Interviewer: What is the target?

Designer: The beta subunit of integration host factor, a bacterial DNA-bending protein. The binder is an antibody Fv. All structures and outcomes here are computed, and none has been tested experimentally.

Interviewer: Here are the sequences, numbered sequentially along each chain.

Target: MNHRELAEEIRKNHGLSWAESSRILETVIETIREQLKQGHLVRLRNFGTFQARKSHGKIRAKFNASKNFFEL

Starting antibody: VH: EVQLQQSGAELVKAGASVKLSCPASGLSIFYRAVHWVKQRPEQGLEWIGRIFAPLGTTKFDPKFQGKATITADTSSNTAYLQLSSLTSEDTAVYYCARLGSDNRMYWGQGTTLTVSS VL: DIQMTQSSSSFSVSLGDRVTITCKATEDIDGNLAWYQQKPGSAPRLLISGASTLQTGVPSRFSGSGSGKDYTLSITSLQTEDVATYYCQQDYSDVWTFGGGTKLEIK

In silico complex, binder last:
């Protein structure tokens, strides 16, 4: 599933335009990216946490699923 | 069963305002946009705008800016279309419509508005 | 705003005909196009979404195609219940727009 397919899920489940649905998805993605670039964590309830970590001399984005991720 | 039961026909004088209702059953209006469409006698369909309650937003065709107001009351599961400063150009059938979870578009039966001079 | 043009306002048709209705957008709408059928005194009925996706309960003699700015609705083996007005509509932009409609009339 790619970016376009995710935006299509927003459009069809909410009855919005394609353009607005694409902007909503992009806003979520860019907000997460910008927070991690500033050294902040992004925690999503019942989903997981995004953060930037240094590993082997490189900065990487990491996702850690919540303990109930697969139970929902 | 999803149903949109629009309010009955309206006869109003030019210069007045009117508020049309679109109560829905079978699905909450909170999670899906409710659209309003105008059709003048013997004419085509015109999209007026929509309301999307989760974001608290409305969008309108520019030609209805200042003419139309769209609101929703989630407790009564009802969407509303208000039209102000009525003229003969506002005489039409007004439809509400929304997407159902089954990927079908559900339409109300339409409300006929007649604007008298 | 994206304008939708249906070049023919009406067609005279015979039962059993293949009918093709066209719709042109002023901008690329990337397949975000719906087709509606409307009979007198009734609300519109969605036939096709996403340019080519046939809705549940719509007869297979209806089909849609197109991309970019140019779209078509085809009806094979026209039947009496298909006599109606047909509208295209784009849902690409925040401001939805309909075509002017194409009415089918029996010869």
């Amino acid at each position: 599933m790619n970016h376009r397919e995710l935006a299509e899920e927003i459009r069809k489940n909410h009855g919005l335009s394609w353009a607005e649905s694409s902007r909503i998805l992009e806003t979520v993605i860019e907000t997460i990216r910008e927070q991690l670039k500033q050294g902040h964590l992004v925690r999503l309830r019942n989903f997981g946490t995004f953060q930037a970590r240094k590993s082997h001399g490189k900065i990487r984005a990491k996702f850690n699923a919540s303990k109930n991720f697969f139970e929902l | 069963e999803v149903q949109l039961q629009q309010s009955g026909a309206e006869l109003v004088k030019a210069g007045a305002s009117v508020k049309l209702s679109c109560p829905a059953s079978g699905l909450s209006i909170f999670y899906r946009a409710v659209h309003w469409v105008k059709q003048r006698p013997e004419q085509g369909l015109e999209w007026i705008g929509r309301i999307f309650a989760p974001l608290g937003t409305t969008k309108f065709d520019p030609k209805f800016q200042g003419k139309a107001t769209i609101t929703a009351d989630t407790s009564s599961n009802t969407a509303y279309l208000q039209l102000s400063s009525l003229t003969s150009e506002d005489t039409a059938v007004y439809y509400c419509a929304r997407l159902g979870s089954d990927n079908r578009m559900y339409w109300g039966q339409g409300t006929t508005l007649t604007v008298s001079s | 705003d994206i304008q939708m043009t249906q070049s023919s306002s009406s067609f005279s048709v015979s039962l059993g005909d293949r009918v093709t209705i066209t719709c042109k957008a002023t901008e690329d709408i990337d397949g975000n196009l719906a087709w509606y059928q409307q009979k007198p005194g009734s609300a519109p009925r969605l036939l096709i979404s996403g340019a080519s996706t046939l809705q549940t309960g719509v007869p297979s003699r209806f089909s849609g195609s197109g991309s970019g700015k140019d779209y078509t609705l085809s009806i094979t083996s026209l039947q009496t219940e298909d006599v109606a007005t047909y509208y295209c509509q784009q849902d690409y932009s925040d401001v939805w727009t309909f075509g002017g409609g194409t009415k089918l009339e029996i010869k």

Where is the site?

Designer: It spans the target's Gly15–Leu16–Ser17 loop and the flanking helices, with Arg4, Arg11, Lys12 and His14 on one side and Trp18, Glu20 and Arg23 on the other. I label antibody residues heavy or light; the rest are the target's.

Interviewer: Start with heavy Ala33→Ser, in CDR-H1. The alanine makes a backbone-to-backbone hydrogen bond with His14.

Designer: That is predicted to be damaging, and the mutant has no reliable pose. Serine could make the same bond, so perhaps its hydroxyl fits poorly this close to the target. The starting design remains the incumbent, our best so far.

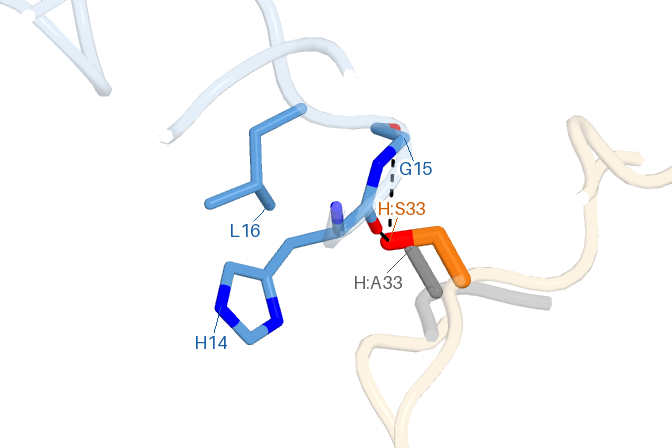
Heavy Ala33→Ser near His14, Gly15 and Leu16, with the old side chain gray, the new one orange and target residues blue. Dashes in these pictures mark polar contacts in a single prediction; the text follows the consensus of the predictions, so the two can differ.

Interviewer: What about heavy Arg32→Thr/heavy Phe52→Gly/light Ser93→Asn/light Asp94→Thr? Heavy Arg32 lies against Asn13 and His14 and bonds to the Asn13 backbone, while heavy Phe52 covers His14 and Leu16. Light Ser93 grazes Ser17 and Ala19. Light Asp94 hydrogen-bonds to Ser17 and pairs with Arg23, though near the like-charged Glu20.

Designer: The predicted effect is strongly negative, with no credible pose. Removing aromatic packing and a salt bridge together is probably costly, but no single substitution can be blamed.

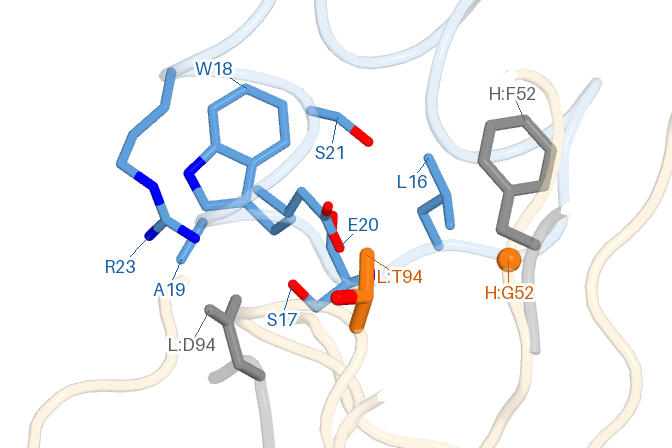
Light Asp94→Thr and heavy Phe52→Gly, laid onto the earlier pose near Leu16, Ser17, Glu20 and Arg23.

Interviewer: Heavy Tyr31 hydrogen-bonds to His14 through its backbone. What does heavy Tyr31→Asp do?

Designer: It is predicted to be tolerated. Aspartate keeps the bond, which suggests the ring adds little. The incumbent stays.

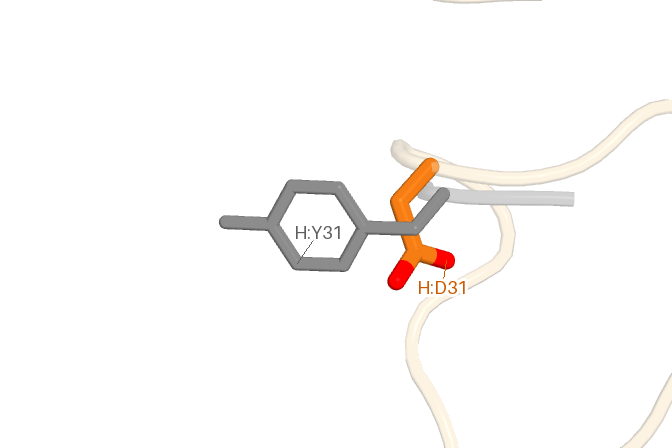
Heavy Tyr31→Asp, with no target residue close enough to draw.

Interviewer: And light Asn32→His, where the CDR-L1 asparagine rests against Trp18?

Designer: This is predicted to be advantageous, and becomes the incumbent. Histidine also rests on Trp18, and its flat ring may suit the indole better than an amide does. Meanwhile, heavy Leu99 loses contact with Lys12, and light Asp30 loses its backbone bond to Arg4.

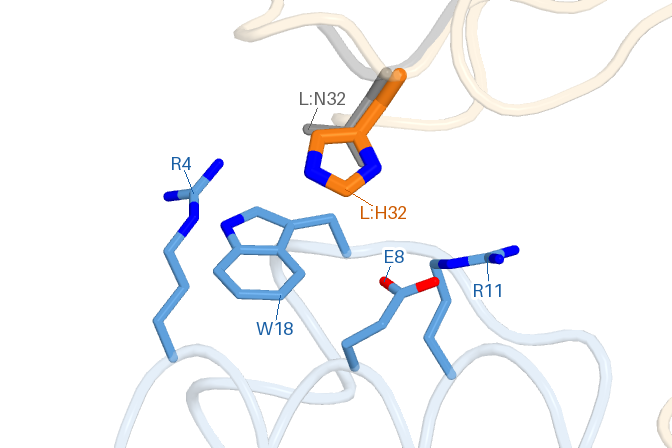
Light Asn32→His beside Arg4, Glu8, Arg11 and Trp18.

Interviewer: Consider heavy Ser101→Val/light Asp30→Gly/light His32→Tyr/light Gln55→Leu. Light Asp30 forms a salt bridge with Arg4 and light His32 meets Trp18; the others make no lasting contact.

Designer: The set is predicted to be harmless, but no gain, so it is not kept. Tyrosine lies against Arg11 and Trp18 and hydrogen-bonds to the latter, while heavy Leu99 regains Lys12. The Arg4 bridge disappears, and valine and leucine stay unengaged. Gains and losses may cancel.

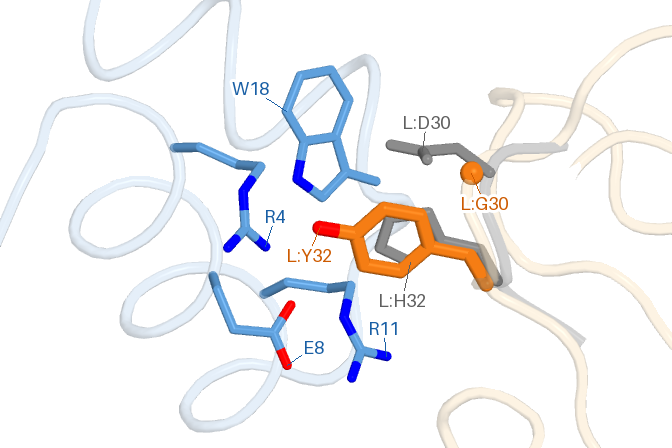
Light His32→Tyr and light Asp30→Gly near Arg4, Glu8, Arg11 and Trp18.

Interviewer: Now heavy Leu55→Ile/heavy Lys59→Arg/light Asp30→Trp/light Ser93→Gln. Heavy Leu55 brushes Glu20 and Ile24, and heavy Lys59 sits near the similarly positive Arg23. Light Asp30 pairs with Arg4, and light Ser93 skims Ser17 and Ala19.

Designer: Together they are predicted to destabilize the complex, and no dependable pose emerges. Arginine keeps the like charge near Arg23, and tryptophan replaces an acid with bulk, but the cause is unresolved. We keep the incumbent.

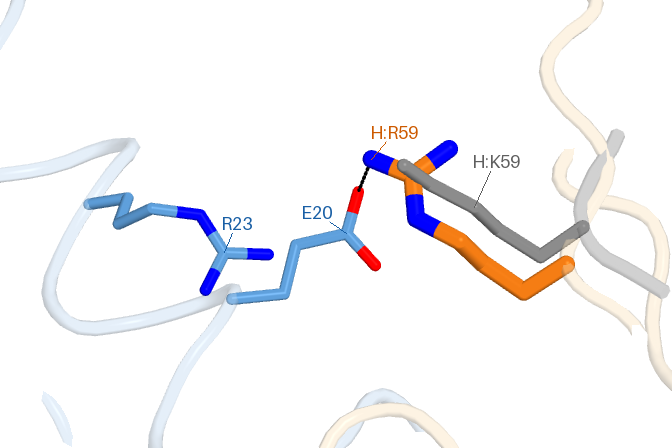
Heavy Lys59→Arg near Glu20 and Arg23.

Interviewer: What of heavy Asp102→Gly, in CDR-H3? The aspartate has no consistent target contact.

Designer: The predicted effect is neutral. Glycine makes no steady contact either, although heavy Leu99 reaches Lys12 again. The side chain seems dispensable in this design, but the incumbent retains it.

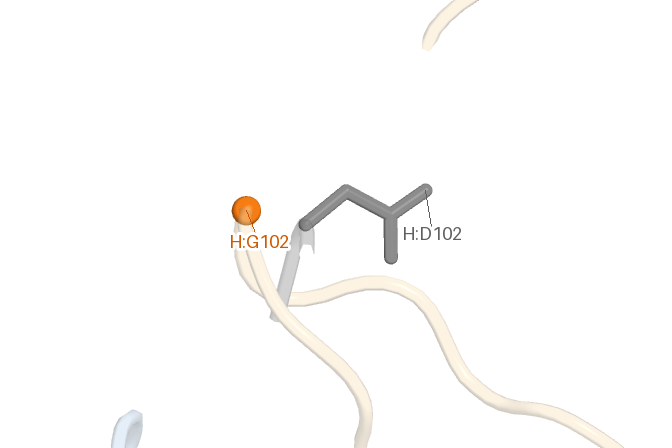
Heavy Asp102→Gly, with the old binder laid onto the new pose and no target residue close enough to draw.

Interviewer: In the same loop, heavy Leu99 presses against Gly15. How does heavy Leu99→Ala fare?

Designer: The modelled interaction gets stronger, giving a new incumbent. Alanine only grazes His14 and Gly15, but heavy Ala33 now nestles against Gly15, and heavy Asp102 gains a salt bridge and a backbone hydrogen bond with Lys12. Heavy Arg32 gives up its packing against Asn13 and His14. I infer that the smaller side chain lets CDR-H3 settle against the helix end.

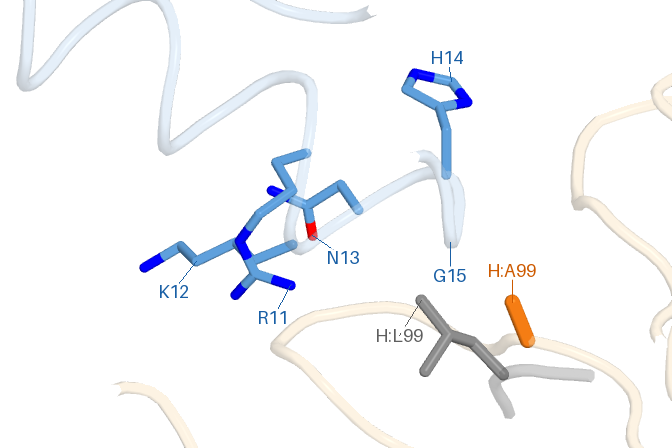
Heavy Leu99→Ala beside the target stretch from Arg11 to Gly15.

Interviewer: Then heavy Ser101→Arg? The serine now lightly touches Lys12 and Asn13.

Designer: It is predicted to be tolerated, without displacing the incumbent. Arginine makes the same faint contacts, and heavy Arg32 returns to His14. This position seems peripheral enough to accept a long, charged side chain.

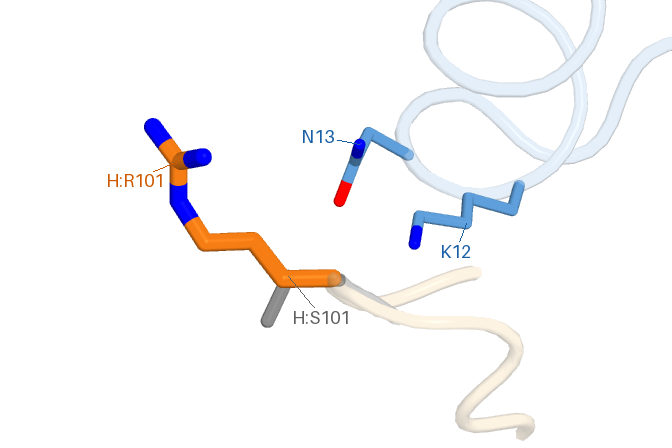
Heavy Ser101→Arg near Lys12 and Asn13.

Interviewer: Take heavy Ala33→Met/heavy Lys59→Asn/heavy Ser101→Gln/light Trp96→His. Heavy Ala33 meets His14 and Gly15, heavy Lys59 is near Arg23, and heavy Ser101 brushes Lys12 and Asn13. Light Trp96 lies against Gly15 and Ser17.

Designer: This mutant is predicted to be very harmful and is dropped. Methionine keeps the alanine's contacts and reaches Leu16, but heavy Arg50 loses Leu16, and heavy Phe52 loses both His14 and Leu16. Histidine keeps only Ser17, asparagine disengages, and glutamine stays marginal. Methionine may crowd out its neighbors, though its effect isn't isolated.

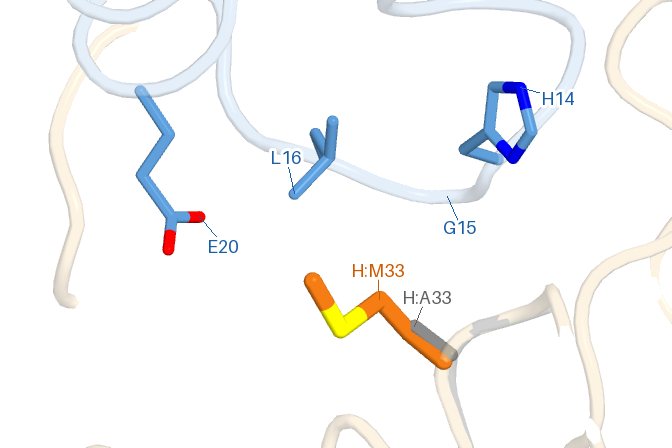
Heavy Ala33→Met among His14, Gly15, Leu16 and Glu20.

Interviewer: And heavy Ala33→His alone, replacing the alanine that bonds to His14 and touches Gly15?

Designer: It is predicted to destabilize the complex severely, leaving no trustworthy pose. Along with the serine and methionine mutants, this suggests there is little room beyond a methyl group. Alanine stays.

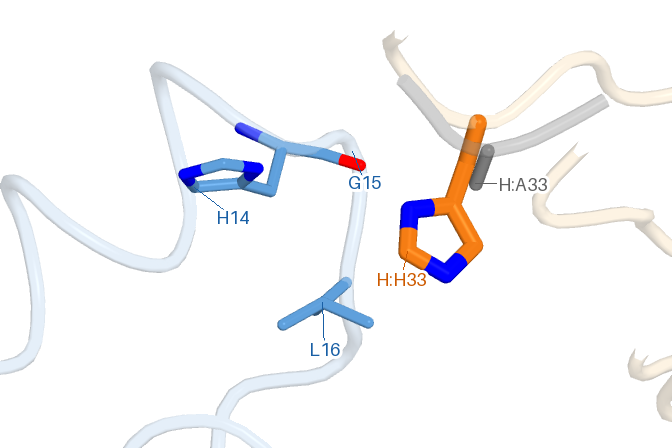
Heavy Ala33→His beside His14, Gly15 and Leu16.

Interviewer: What about light Asp30→Glu? In the incumbent, the aspartate holds Arg4 by a salt bridge and, once again, a backbone hydrogen bond.

Designer: It is predicted to be harmless, and the incumbent stands. Glutamate only skims Arg4 and Trp18, so those bonds appear to count for little.

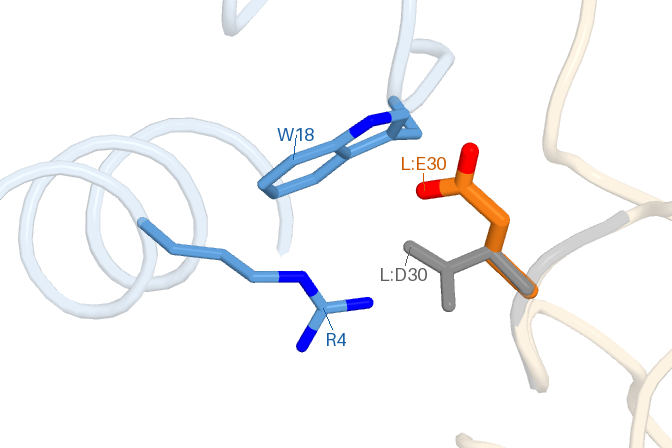
Light Asp30→Glu near Arg4 and Trp18.

Interviewer: Light Trp96, in CDR-L3, covers Gly15 and Ser17. What happens with light Trp96→Phe?

Designer: The modelled interaction is essentially unchanged, so tryptophan stays. Phenylalanine loses Gly15 but keeps Ser17; the smaller ring apparently suffices.

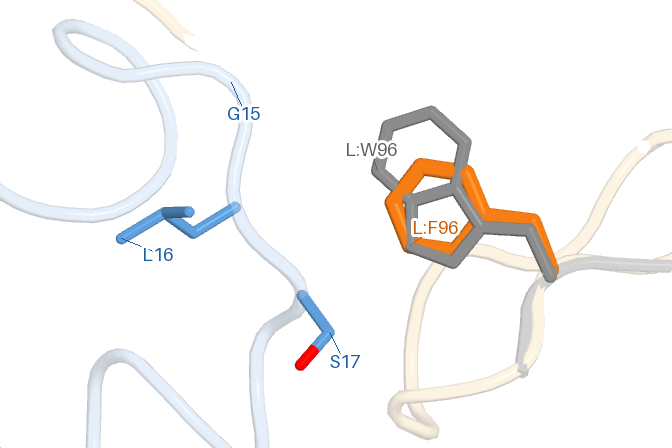
Light Trp96→Phe beside Gly15, Leu16 and Ser17.

Interviewer: Next is heavy Tyr31→Asp/heavy Ser101→Arg/heavy Asn103→Asp/light Trp96→Phe. Heavy Asn103 hydrogen-bonds to Arg11, rests on Lys12 and bonds to its backbone. Heavy Tyr31 bonds to His14, heavy Ser101 grazes Lys12 and Asn13, and light Trp96 covers Gly15 and Ser17.

Designer: The combination is predicted to be helpful and becomes the incumbent. Heavy Asp103 keeps the Lys12 contacts and forms a salt bridge with Arg11, despite nearby Glu8. Light Phe96 meets Leu16 and Ser17, heavy Arg32 regains His14, and heavy Asp31 and Arg101 touch only lightly. The new bridge is a plausible cause, since the other substitutions were each neutral alone, but heavy Asn103→Asp is never tried by itself.

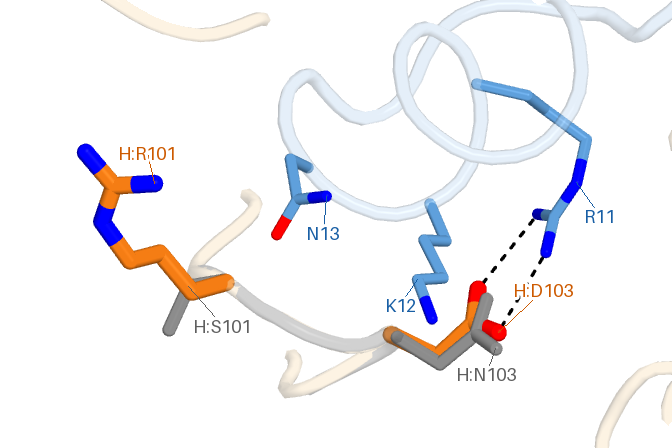
Heavy Asn103→Asp and heavy Ser101→Arg near Arg11, Lys12 and Asn13.

Interviewer: And heavy Phe52→Leu/heavy Thr57→Glu/light Asp30→Asn/light Asp91→Ser? Heavy Phe52 covers His14 and Leu16, and heavy Thr57 brushes Glu20. Light Asp30 pairs with Arg4, while light Asp91 pairs with Arg11 and bonds to the Trp18 backbone.

Designer: The modelled interaction gets weaker. Both salt bridges go, though serine keeps the backbone bond. Leucine holds only Leu16, glutamate puts negative charge beside Glu20, and heavy Arg32 and Arg50 lose packing on His14 and Leu16 respectively. Any of these could contribute. The incumbent stays.

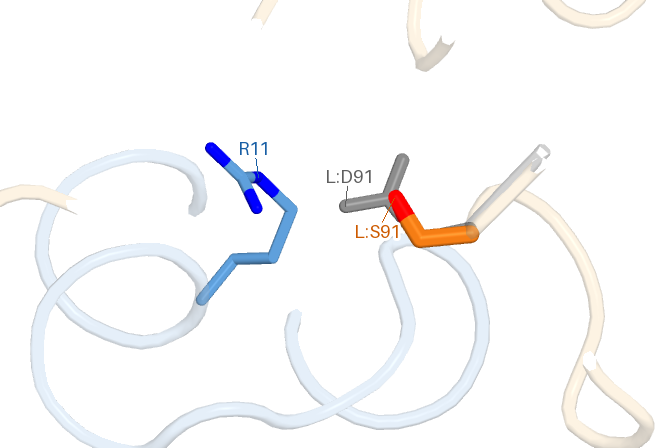
Light Asp91→Ser near Arg11.

Interviewer: Which design is best overall?

Designer: The one carrying heavy Tyr31→Asp/heavy Leu99→Ala/heavy Ser101→Arg/heavy Asn103→Asp/light Asn32→His/light Trp96→Phe. It is predicted to be highly advantageous relative to the start, with moderate confidence in the interface.

Its sequence is: VH: EVQLQQSGAELVKAGASVKLSCPASGLSIFDRAVHWVKQRPEQGLEWIGRIFAPLGTTKFDPKFQGKATITADTSSNTAYLQLSSLTSEDTAVYYCARAGRDDRMYWGQGTTLTVSS VL: DIQMTQSSSSFSVSLGDRVTITCKATEDIDGHLAWYQQKPGSAPRLLISGASTLQTGVPSRFSGSGSGKDYTLSITSLQTEDVATYYCQQDYSDVFTFGGGTKLEIK

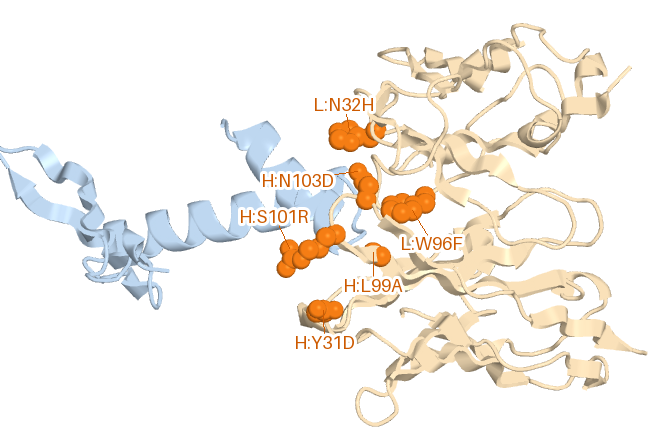
The whole final complex, with the target pale blue, the binder pale orange and side chains that differ from the start as orange spheres.

Interviewer: So what does this target want from a binder?

Designer: The predictions favor a close fit around His14 and Gly15, with alanine at heavy 33 and 99 and heavy His35 bonding to the Gly15 backbone. They favor rings nearby: heavy Phe52 on His14 and Leu16, light His32 and Tyr92 on Trp18, and phenylalanine or tryptophan at light 96 against Ser17.

The favored design also matches charges. Light Asp91 and heavy Asp103 meet Arg11, heavy Asp102 meets Lys12, light Asp94 meets Arg23, and heavy Arg50 meets Glu20, though their individual worth is unsettled. Heavy 31, heavy 101 and light 30 look forgiving.

The predictions argue against anything larger than alanine at heavy 33 and, less certainly, against shrinking heavy Phe52 while removing the CDR-L3 acids that face Arg11 or Arg23.